Scientist: The target is a protein containing the ligand-binding domain of an AsnC/Lrp transcription regulator. Our binder is an antibody Fv.

Target sequence: MTKNAGKIYLLINTEIGKERYVRDELRKLEHVNSADMITGRYDIIATLEGESVGEIFATVINSIRAIKGIVRTETNVVFN

Starting binder: VH: EVQLQQSGPELVKPGASVKVSCKASGYTYTGYEIYWVKQNHGESLEWIAYIIYAKGEAFYNQKFQGKATVTLDKSSSTAFMHLNSLTSEDSAVYYCARRDLIALFWGQGTLVTVSA VL: QAVVTQESALTTSPGETVTLTCRSSTGTVAAEYDVNWVQEKPDHLFSGLIGVFGERMPGVPARFSGSLTGDKAVLTITGAQTEDEAIYFCALLNEDSAVFGGGTKLTVL

Folding the sequences together gives this model.
Amino acid sequence: MTKNAGKIYLLINTEIGKERYVRDELRKLEHVNSADMITGRYDIIATLEGESVGEIFATVINSIRAIKGIVRTETNVVFN
Amino acid sequence: EVQLQQSGPELVKPGASVKVSCKASGYTYTGYEIYWVKQNHGESLEWIAYIIYAKGEAFYNQKFQGKATVTLDKSSSTAFMHLNSLTSEDSAVYYCARRDLIALFWGQGTLVTVSA
Amino acid sequence: QAVVTQESALTTSPGETVTLTCRSSTGTVAAEYDVNWVQEKPDHLFSGLIGVFGERMPGVPARFSGSLTGDKAVLTITGAQTEDEAIYFCALLNEDSAVFGGGTKLTVL
């Protein structure tokens, strides 16, 4: 699990009115480098970084799932 | 249940420093913050700072910039607040509070008395 | 920085419904802040009551409820009891700041 080392864009839809809360909770998590509210199809974009994609999700996936107000996520792995 | 245990009361002289500890127990979620709050003699509450557990990153009320420094020791699950250059105006009860997800849990408070 | 205003004192009787309010000087509560309600009982015993989105903290009786409008937060105690005599603070929290109201002293006679 190392061929796309260490960077993910996570696109997130939230429940109406919970965008700021979800953004702020994401910003507290290990491996989350940034989280921003955006316009368009998704409400939030987050960047996650670590030694590998596998390590990132092994560390934070349960914490992300615990955040109230997330409706859906789309994971975009960065490759170079 | 989340429990926060603060260090005991401090009696100190003007100009001294004090370090208050806040030990967290009873939980596994690591996406939380530790808030530090001053309760003044008139019962008002002032936010001093908070620190994000996962990142060790601290944020300060401008009023307490230079007065307070907050840190973490992850190995002991203990947060610290250091207050320097104490005056009688710093005499108060100081609380830590843990915020995770929707919840806010409070320590028992630490009395700091600055007396000549 | 916002100034957060609460009633300084309220008196109620057992069985009565009482509402406590919390307003921001900037007029933006629901959109800008996570709102928490905190109870202080004698000997500086602080307990969280209501968390974000009006969620009751574990063990908090159902008579306590929280609600938001754009410019204020409301704590309602439906059927107040004598043990509810306490000081109630609202806290407006976001990434950059935390602001506490001055606290409402509730007397139950």
């Amino acid at each position: 699990m190392t061929k796309n080392a260490g960077k993910i864009y996570l696109l997130i839809n939230t429940e109406i009115g919970k965008e700021r809360y979800v953004r702020d909770e994401l910003r507290k998590l290990e491996h989350v480098n940034s989280a921003d509210m955006i316009t368009g199809r998704y409400d939030i974009i987050a960047t996650l970084e670590g030694e590998s994609v596998g390590e990132i999700f092994a560390t934070v996936i349960n914490s992300i799932r615990a955040i109230k107000g997330i409706v859906r996520t789309e994971t975009n792995v960065v490759f170079n | 249940e989340v429990q926060l245990q603060q260090s005991g009361p401090e009696l100190v002289k003007p100009g001294a420093s004090v370090k208050v500890s806040c030990k967290a127990s009873g939980y596994t979620y690591t996406g939380y913050e530790i808030y530090w709050v001053k309760q003044n003699h008139g019962e008002s509450l002032e936010w001093i700072a908070y620190i994000i557990y996962a990142k060790g990153e601290a944020f300060y009320n401008q009023k307490f910039q230079g007065k307070a420094t907050v840190t973490l020791d992850k190995s002991s699950s203990t947060a610290f607040m250091h207050l320097n250059s104490l005056t009688s105006e710093d005499s108060a009860v100081y609380y830590c509070a843990r915020r995770d997800l929707i919840a806010l849990f409070w320590g028992q408070g630490t009395l700091v008395t600055v007396s000549a | 920085q916002a100034v957060v205003t609460q009633e300084s004192a309220l008196t109620t009787s057992p069985g009565e419904t009482v509402t406590l309010t919390c307003r921001s000087s900037t007029g933006t509560v629901a959109a800008e802040y996570d709102v928490n309600w905190v109870q202080e009982k004698p000997d500086h015993l602080f307990s969280g009551l209501i968390g974000v989105f009006g969620e009751r903290m574990p063990g908090v009786p159902a008579r306590f409820s929280g609600s938001l409008t754009g410019d204020k937060a409301v704590l309602t105690i439906t059927g107040a009891q004598t043990e509810d005599e306490a000081i109630y603070f609202c806290a407006l929290l976001n990434e950059d700041s935390a602001v506490f109201g001055g606290g409402t002293k509730l007397t139950v006679l």

Where is the site?

Colleague: Mainly on a helical stretch from Arg20 to Lys28, its flanking loops, and a neighboring patch from Ser63 to Lys68. Target residues have no prefix, while H: and L: mark the binder's heavy and light chains, each numbered sequentially. All structures and binding outcomes here are computational estimates, and none has been measured. Each mutant is built on and compared with the best design so far, the template.

Scientist: What does L:Ala31→Gly do?

Colleague: The alanine makes a backbone hydrogen bond with Arg20. The mutant ranks about the same, so the template stays. Glycine keeps that bond, suggesting the methyl group matters little.

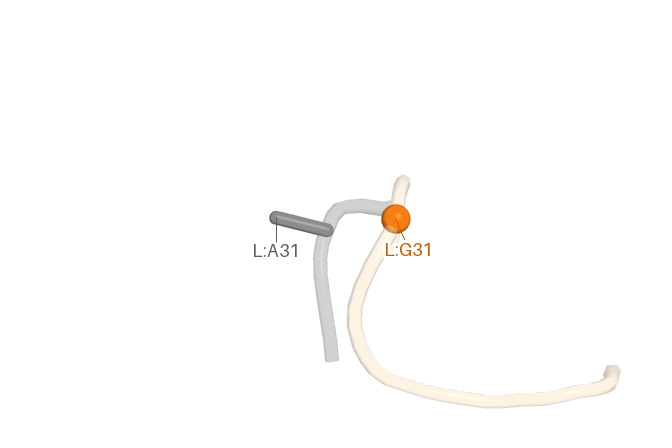
L:Ala31→Gly, with the old side chain gray and the new orange; target residues, blue in other close-ups, are too distant to appear. These views use one predicted model apiece and draw its polar contacts as dashes; the text follows the consensus of the predictions, so the two can differ.

Scientist: And L:Asp34→Glu?

Colleague: The aspartate forms a salt bridge with Arg20. Lengthening it is computed to be strongly unfavorable, and the mutation is dropped. The mutant cannot be placed reliably on the target. Since the charge is unchanged, side-chain reach probably matters.

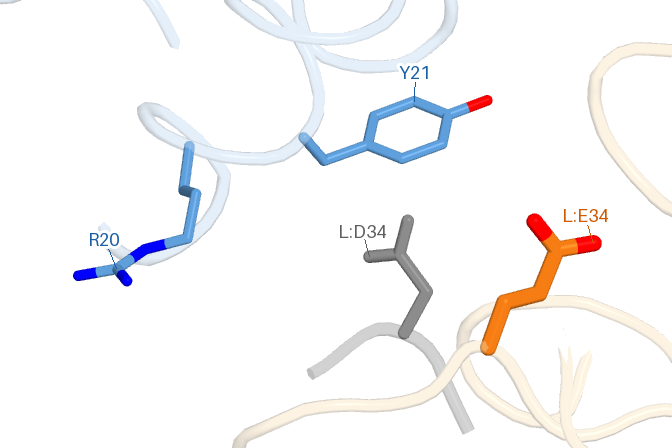
L:Asp34→Glu beside Arg20 and Tyr21.

Scientist: What about H:Leu101→Ser with H:Ile102→Ser?

Colleague: In the third heavy-chain binding loop, the leucine rests against Ala66 and Ile67, and the isoleucine grazes Tyr21. The pair ranks worse and is discarded. Its binding geometry is uncertain. Losing nonpolar packing may hurt, but the two effects cannot be separated.

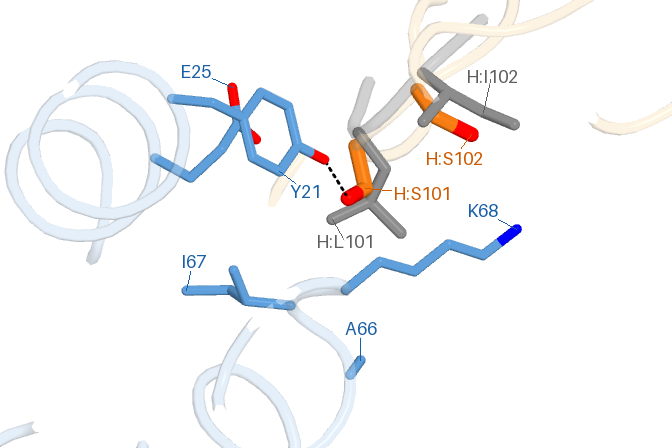
H:Leu101→Ser and H:Ile102→Ser near Tyr21, Ala66 and Ile67.

Scientist: How do L:Phe53→Ala and L:Glu55→Asn fare?

Colleague: In the second light-chain loop, the phenylalanine lies against Lys18 and Tyr21, while the glutamate pairs with Lys68. Replacing both is computed to be unfavorable, so both stay. No dependable structure emerges, though removing either the ring or the charge could explain the result.

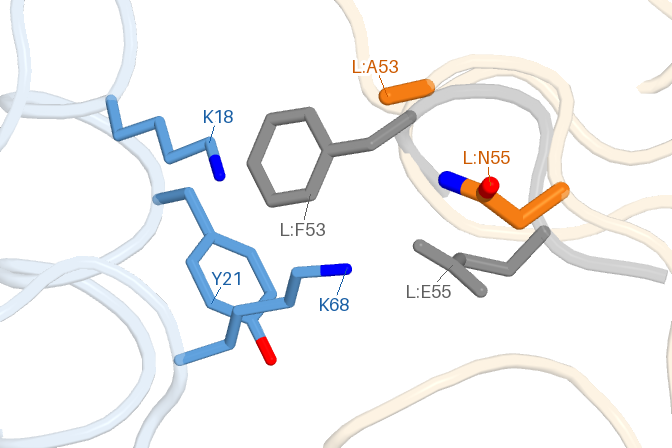
L:Phe53→Ala and L:Glu55→Asn, overlaid on the template's pose, with Lys18, Tyr21 and Lys68.

Scientist: What happens with H:Arg99→Phe?

Colleague: The arginine sits near Lys28, another positive charge. The mutant ranks far worse and is rejected, with no trustworthy placement. Any relief from repulsion seems outweighed, perhaps because a nonpolar ring suits these charged surroundings poorly.

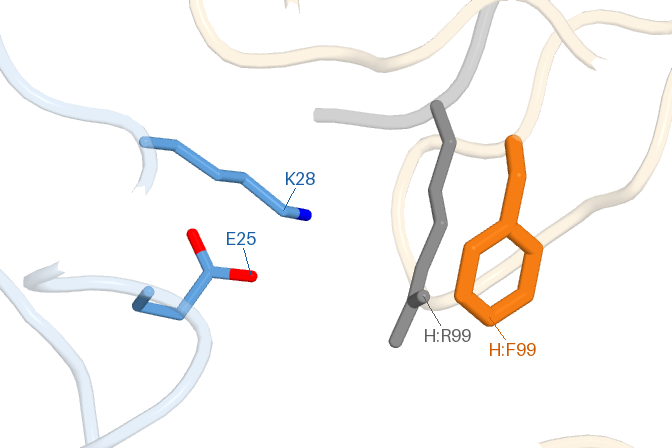
H:Arg99→Phe with Glu25 and Lys28.

Scientist: And H:Ile102→Thr?

Colleague: This isoleucine only brushes Tyr21. The mutant ranks better and becomes the template. Threonine settles against Tyr21, and H:Arg99 gains a salt bridge with Glu25. The smaller side chain may let the loop sit closer.

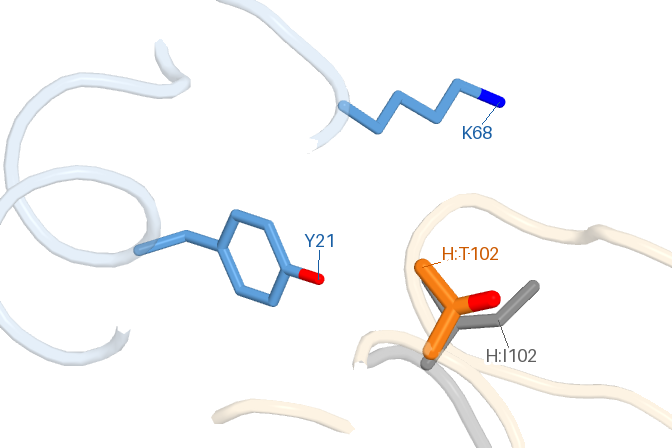
H:Ile102→Thr beside Tyr21 and Lys68.

Scientist: Suppose we combine H:Tyr29→Leu, L:Val52→Tyr and L:Phe53→Glu?

Colleague: H:Tyr29 contacts Ser63, L:Val52 contacts Tyr21, and L:Phe53 now touches Lys18, Tyr21 and Lys68. The combination is computed to be highly unfavorable and is set aside. The new tyrosine meets Tyr21 and Lys68, and the glutamate pairs with Lys18, but the leucine scarcely reaches Ser63. Elsewhere, Arg20 loses its salt bridge with L:Asp34 and its backbone hydrogen bond with L:Tyr33, and H:Arg99 loses its bridge to Glu25. The local gains apparently disturb the wider fit.

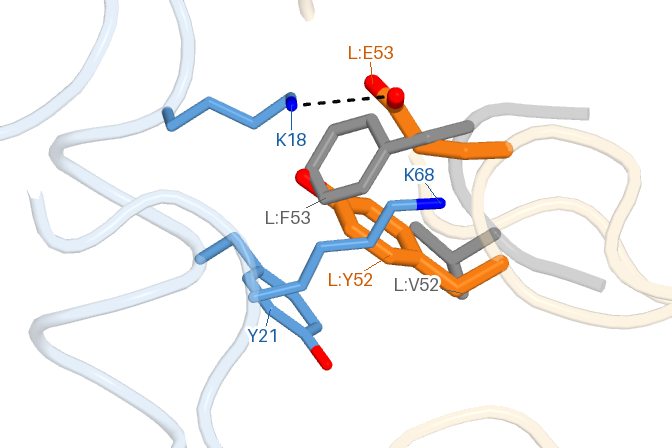
L:Val52→Tyr and L:Phe53→Glu among Lys18, Tyr21 and Lys68.

Scientist: What of H:Gly31→Gln, L:Asp34→Gly and L:Glu55→Leu?

Colleague: The glycine lightly touches Glu25, Lys28 and Leu29, and the acids pair with Arg20 and Lys68 respectively. This mutant ranks much worse, leaving the template unchanged. Its contacts are unresolved. Removing the acids is a plausible cause, though glutamine's bulk could contribute.

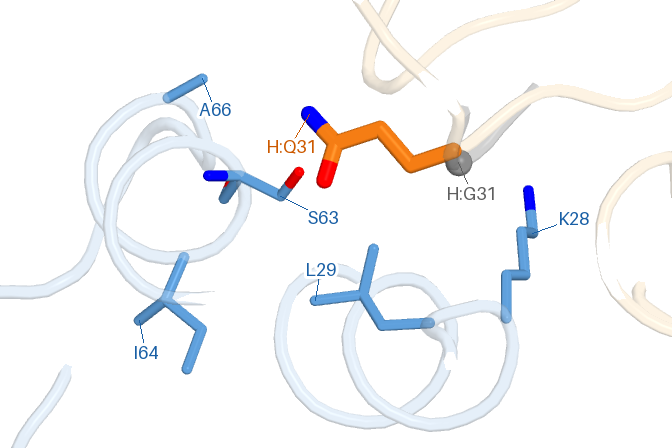
H:Gly31→Gln, superimposed on the template's pose, near Lys28, Leu29 and Ser63.

Scientist: And H:Tyr29→Thr, H:Glu33→Tyr and L:Phe53→Val?

Colleague: The glutamate lies against Lys28 and forms a salt bridge with it. H:Tyr29 covers Ser63, and L:Phe53 covers Lys18, Tyr21 and Lys68. The set is computed to be very unfavorable and is not kept. Without a reliable complex, I can only suspect the lost ring contacts, or tyrosine fitting poorly beside Lys28.

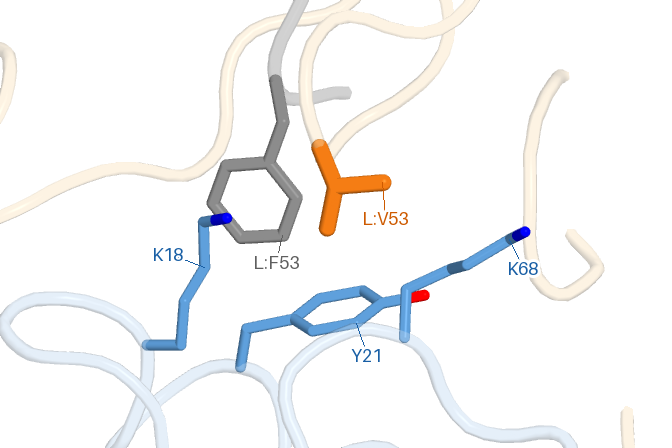
L:Phe53→Val with Lys18, Tyr21 and Lys68.

Scientist: How about H:Tyr29→Trp, H:Arg99→Lys and H:Leu101→Gln?

Colleague: The tyrosine touches Ser63, the arginine pairs with Glu25, and the leucine meets Ala66 and Ile67. The mutant ranks far worse, so the template holds. Tryptophan and lysine keep their predecessors' contacts, while glutamine trades the nonpolar packing for a backbone hydrogen bond with Tyr21. L:Asp34 also approaches the like-charged Glu25. Lost packing is a likely cost, but it is not isolated here.

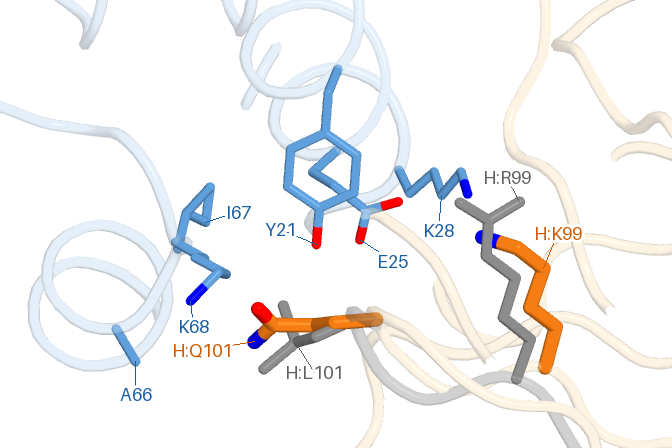
H:Arg99→Lys and H:Leu101→Gln near Tyr21, Glu25, Ala66 and Ile67.

Scientist: What comes of H:Ala54→Asp, H:Leu101→Val and L:Val52→Ile?

Colleague: The alanine sits against Glu30, the leucine against Ala66 and Ile67, and the valine against Tyr21. Together the mutations are computed to be strongly unfavorable and are dropped. No clear binding arrangement is predicted. Aspartate might repel Glu30, and the reshaped nonpolar side chains might fit less well.

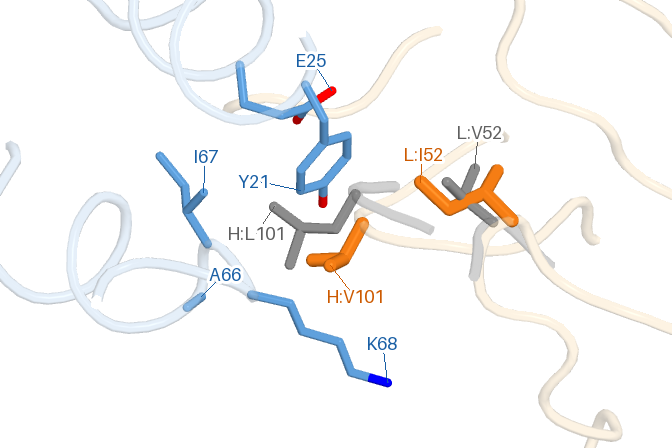
H:Leu101→Val and L:Val52→Ile with Tyr21, Ala66 and Ile67.

Scientist: And H:Leu101→Phe alone?

Colleague: Again the leucine's partners are Ala66 and Ile67. The mutant ranks much worse, so leucine remains. Phenylalanine touches the same residues, so the contacts don't explain the drop. Size or shape may matter beyond hydrophobicity.

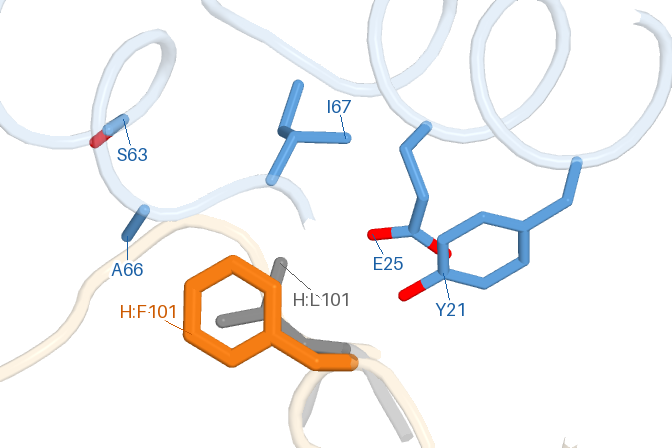
H:Leu101→Phe near Glu25, Ala66 and Ile67.

Scientist: What does L:Leu93→Phe do?

Colleague: This leucine, in the third light-chain loop, has no consistent target contact. The mutation is computed to be favorable and joins the template. Phenylalanine just grazes Arg20, and H:Arg99 loses its bridge to Glu25. Those contacts don't account for the gain, which might come from packing within the antibody.

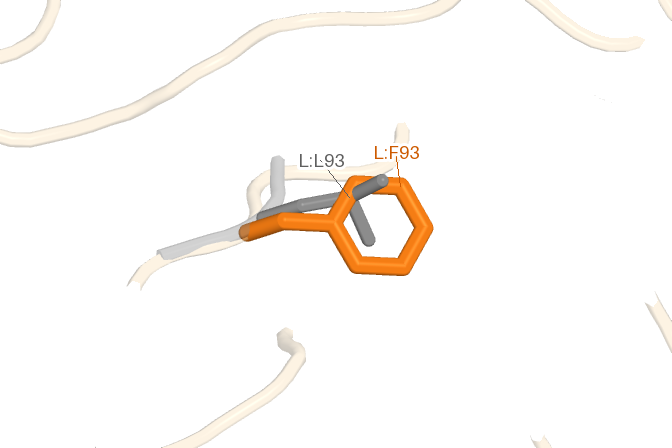
L:Leu93→Phe, with no target residue near enough to show.

Scientist: How do L:Ala31→Gly, L:Tyr33→Leu and L:Ser97→Tyr fare?

Colleague: The alanine and tyrosine make backbone hydrogen bonds with Arg20, and the serine has no stable target partner. The mutant ranks better, and all three mutations carry forward. Glycine keeps its bond, leucine only skims Arg20, and the new tyrosine finds no lasting contact. Backbone hydrogen bonds appear between L:Glu32 and Arg20 and between H:Leu101 and Tyr21. The loops may settle better, though no single mutation can take the credit.

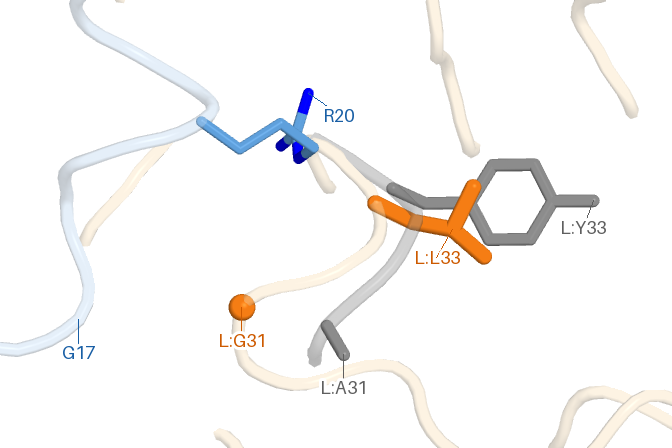
L:Ala31→Gly and L:Tyr33→Leu beside Gly17 and Arg20.

Scientist: What about H:Glu33→Thr with H:Thr102→Glu?

Colleague: H:Glu33 pairs with Lys28, while H:Thr102 touches Lys68 and makes a backbone hydrogen bond with Tyr21. The pair is computed to be favorable and is adopted. H:Thr33 rests on Lys28 without the salt bridge, and H:Glu102 keeps threonine's contacts while adding a salt bridge to Lys68. H:Leu101 exchanges its Tyr21 bond for packing against Glu25. The new charge pair may outweigh the lost one, but neither mutation appears alone.

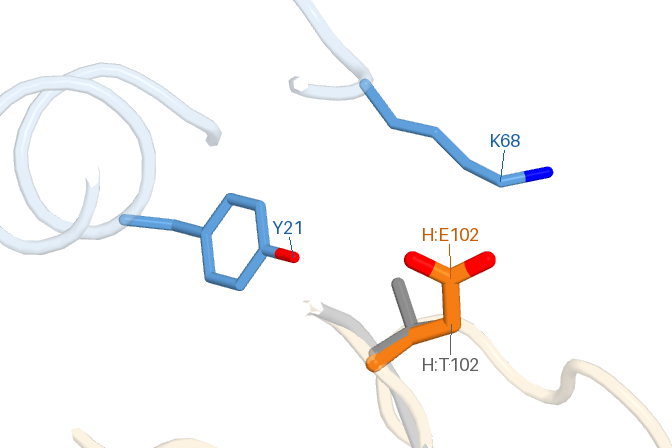
H:Thr102→Glu with Tyr21 and Lys68.

Scientist: Which design is best overall?

Colleague: That one, which ranks far better than the start. It carries H:Glu33→Thr, H:Ile102→Glu, L:Ala31→Gly, L:Tyr33→Leu, L:Leu93→Phe and L:Ser97→Tyr. Its interface is confidently predicted and again shows H:Arg99 paired with Glu25.

Final binder: VH: EVQLQQSGPELVKPGASVKVSCKASGYTYTGYTIYWVKQNHGESLEWIAYIIYAKGEAFYNQKFQGKATVTLDKSSSTAFMHLNSLTSEDSAVYYCARRDLEALFWGQGTLVTVSA VL: QAVVTQESALTTSPGETVTLTCRSSTGTVAGELDVNWVQEKPDHLFSGLIGVFGERMPGVPARFSGSLTGDKAVLTITGAQTEDEAIYFCALFNEDYAVFGGGTKLTVL

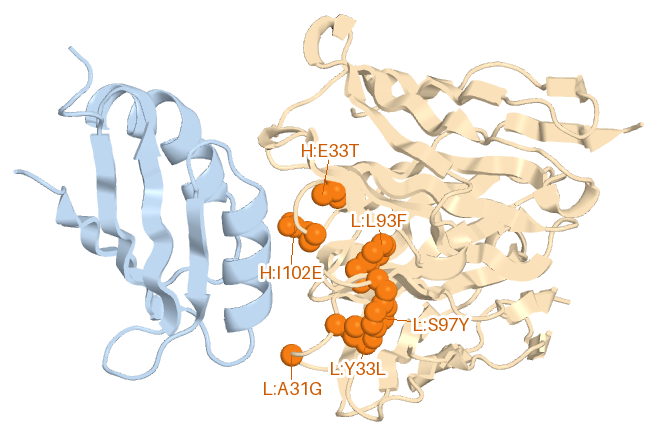
The final complex, with the target pale blue, the binder pale orange and side chains that differ from the start as orange spheres.

Scientist: So what does this target want from a binder?

Colleague: The predictions favor acids facing its positive charges: a short aspartate at L:34 for Arg20, and glutamates at H:102 and L:55 for Lys68. They also favor arginine at H:99 near Glu25, leucine at H:101 against Ala66 and Ile67, and phenylalanine at L:93.

The best model also has L:Val52 and L:Phe53 against Tyr21 and H:Tyr29 against Ser63, though these change only in combinations. L:Glu95 pairs with Arg27, and H:Lys55 hydrogen-bonds to the backbone of Arg27 and Val32, but neither is varied.

The clearest things to avoid are lengthening L:Asp34 and putting phenylalanine at H:99 or H:101. Every mutant replacing H:Leu101 or L:Phe53 ranks worse. For predicted binding here, matching charge or hydrophobicity is not enough unless the side chain also fits.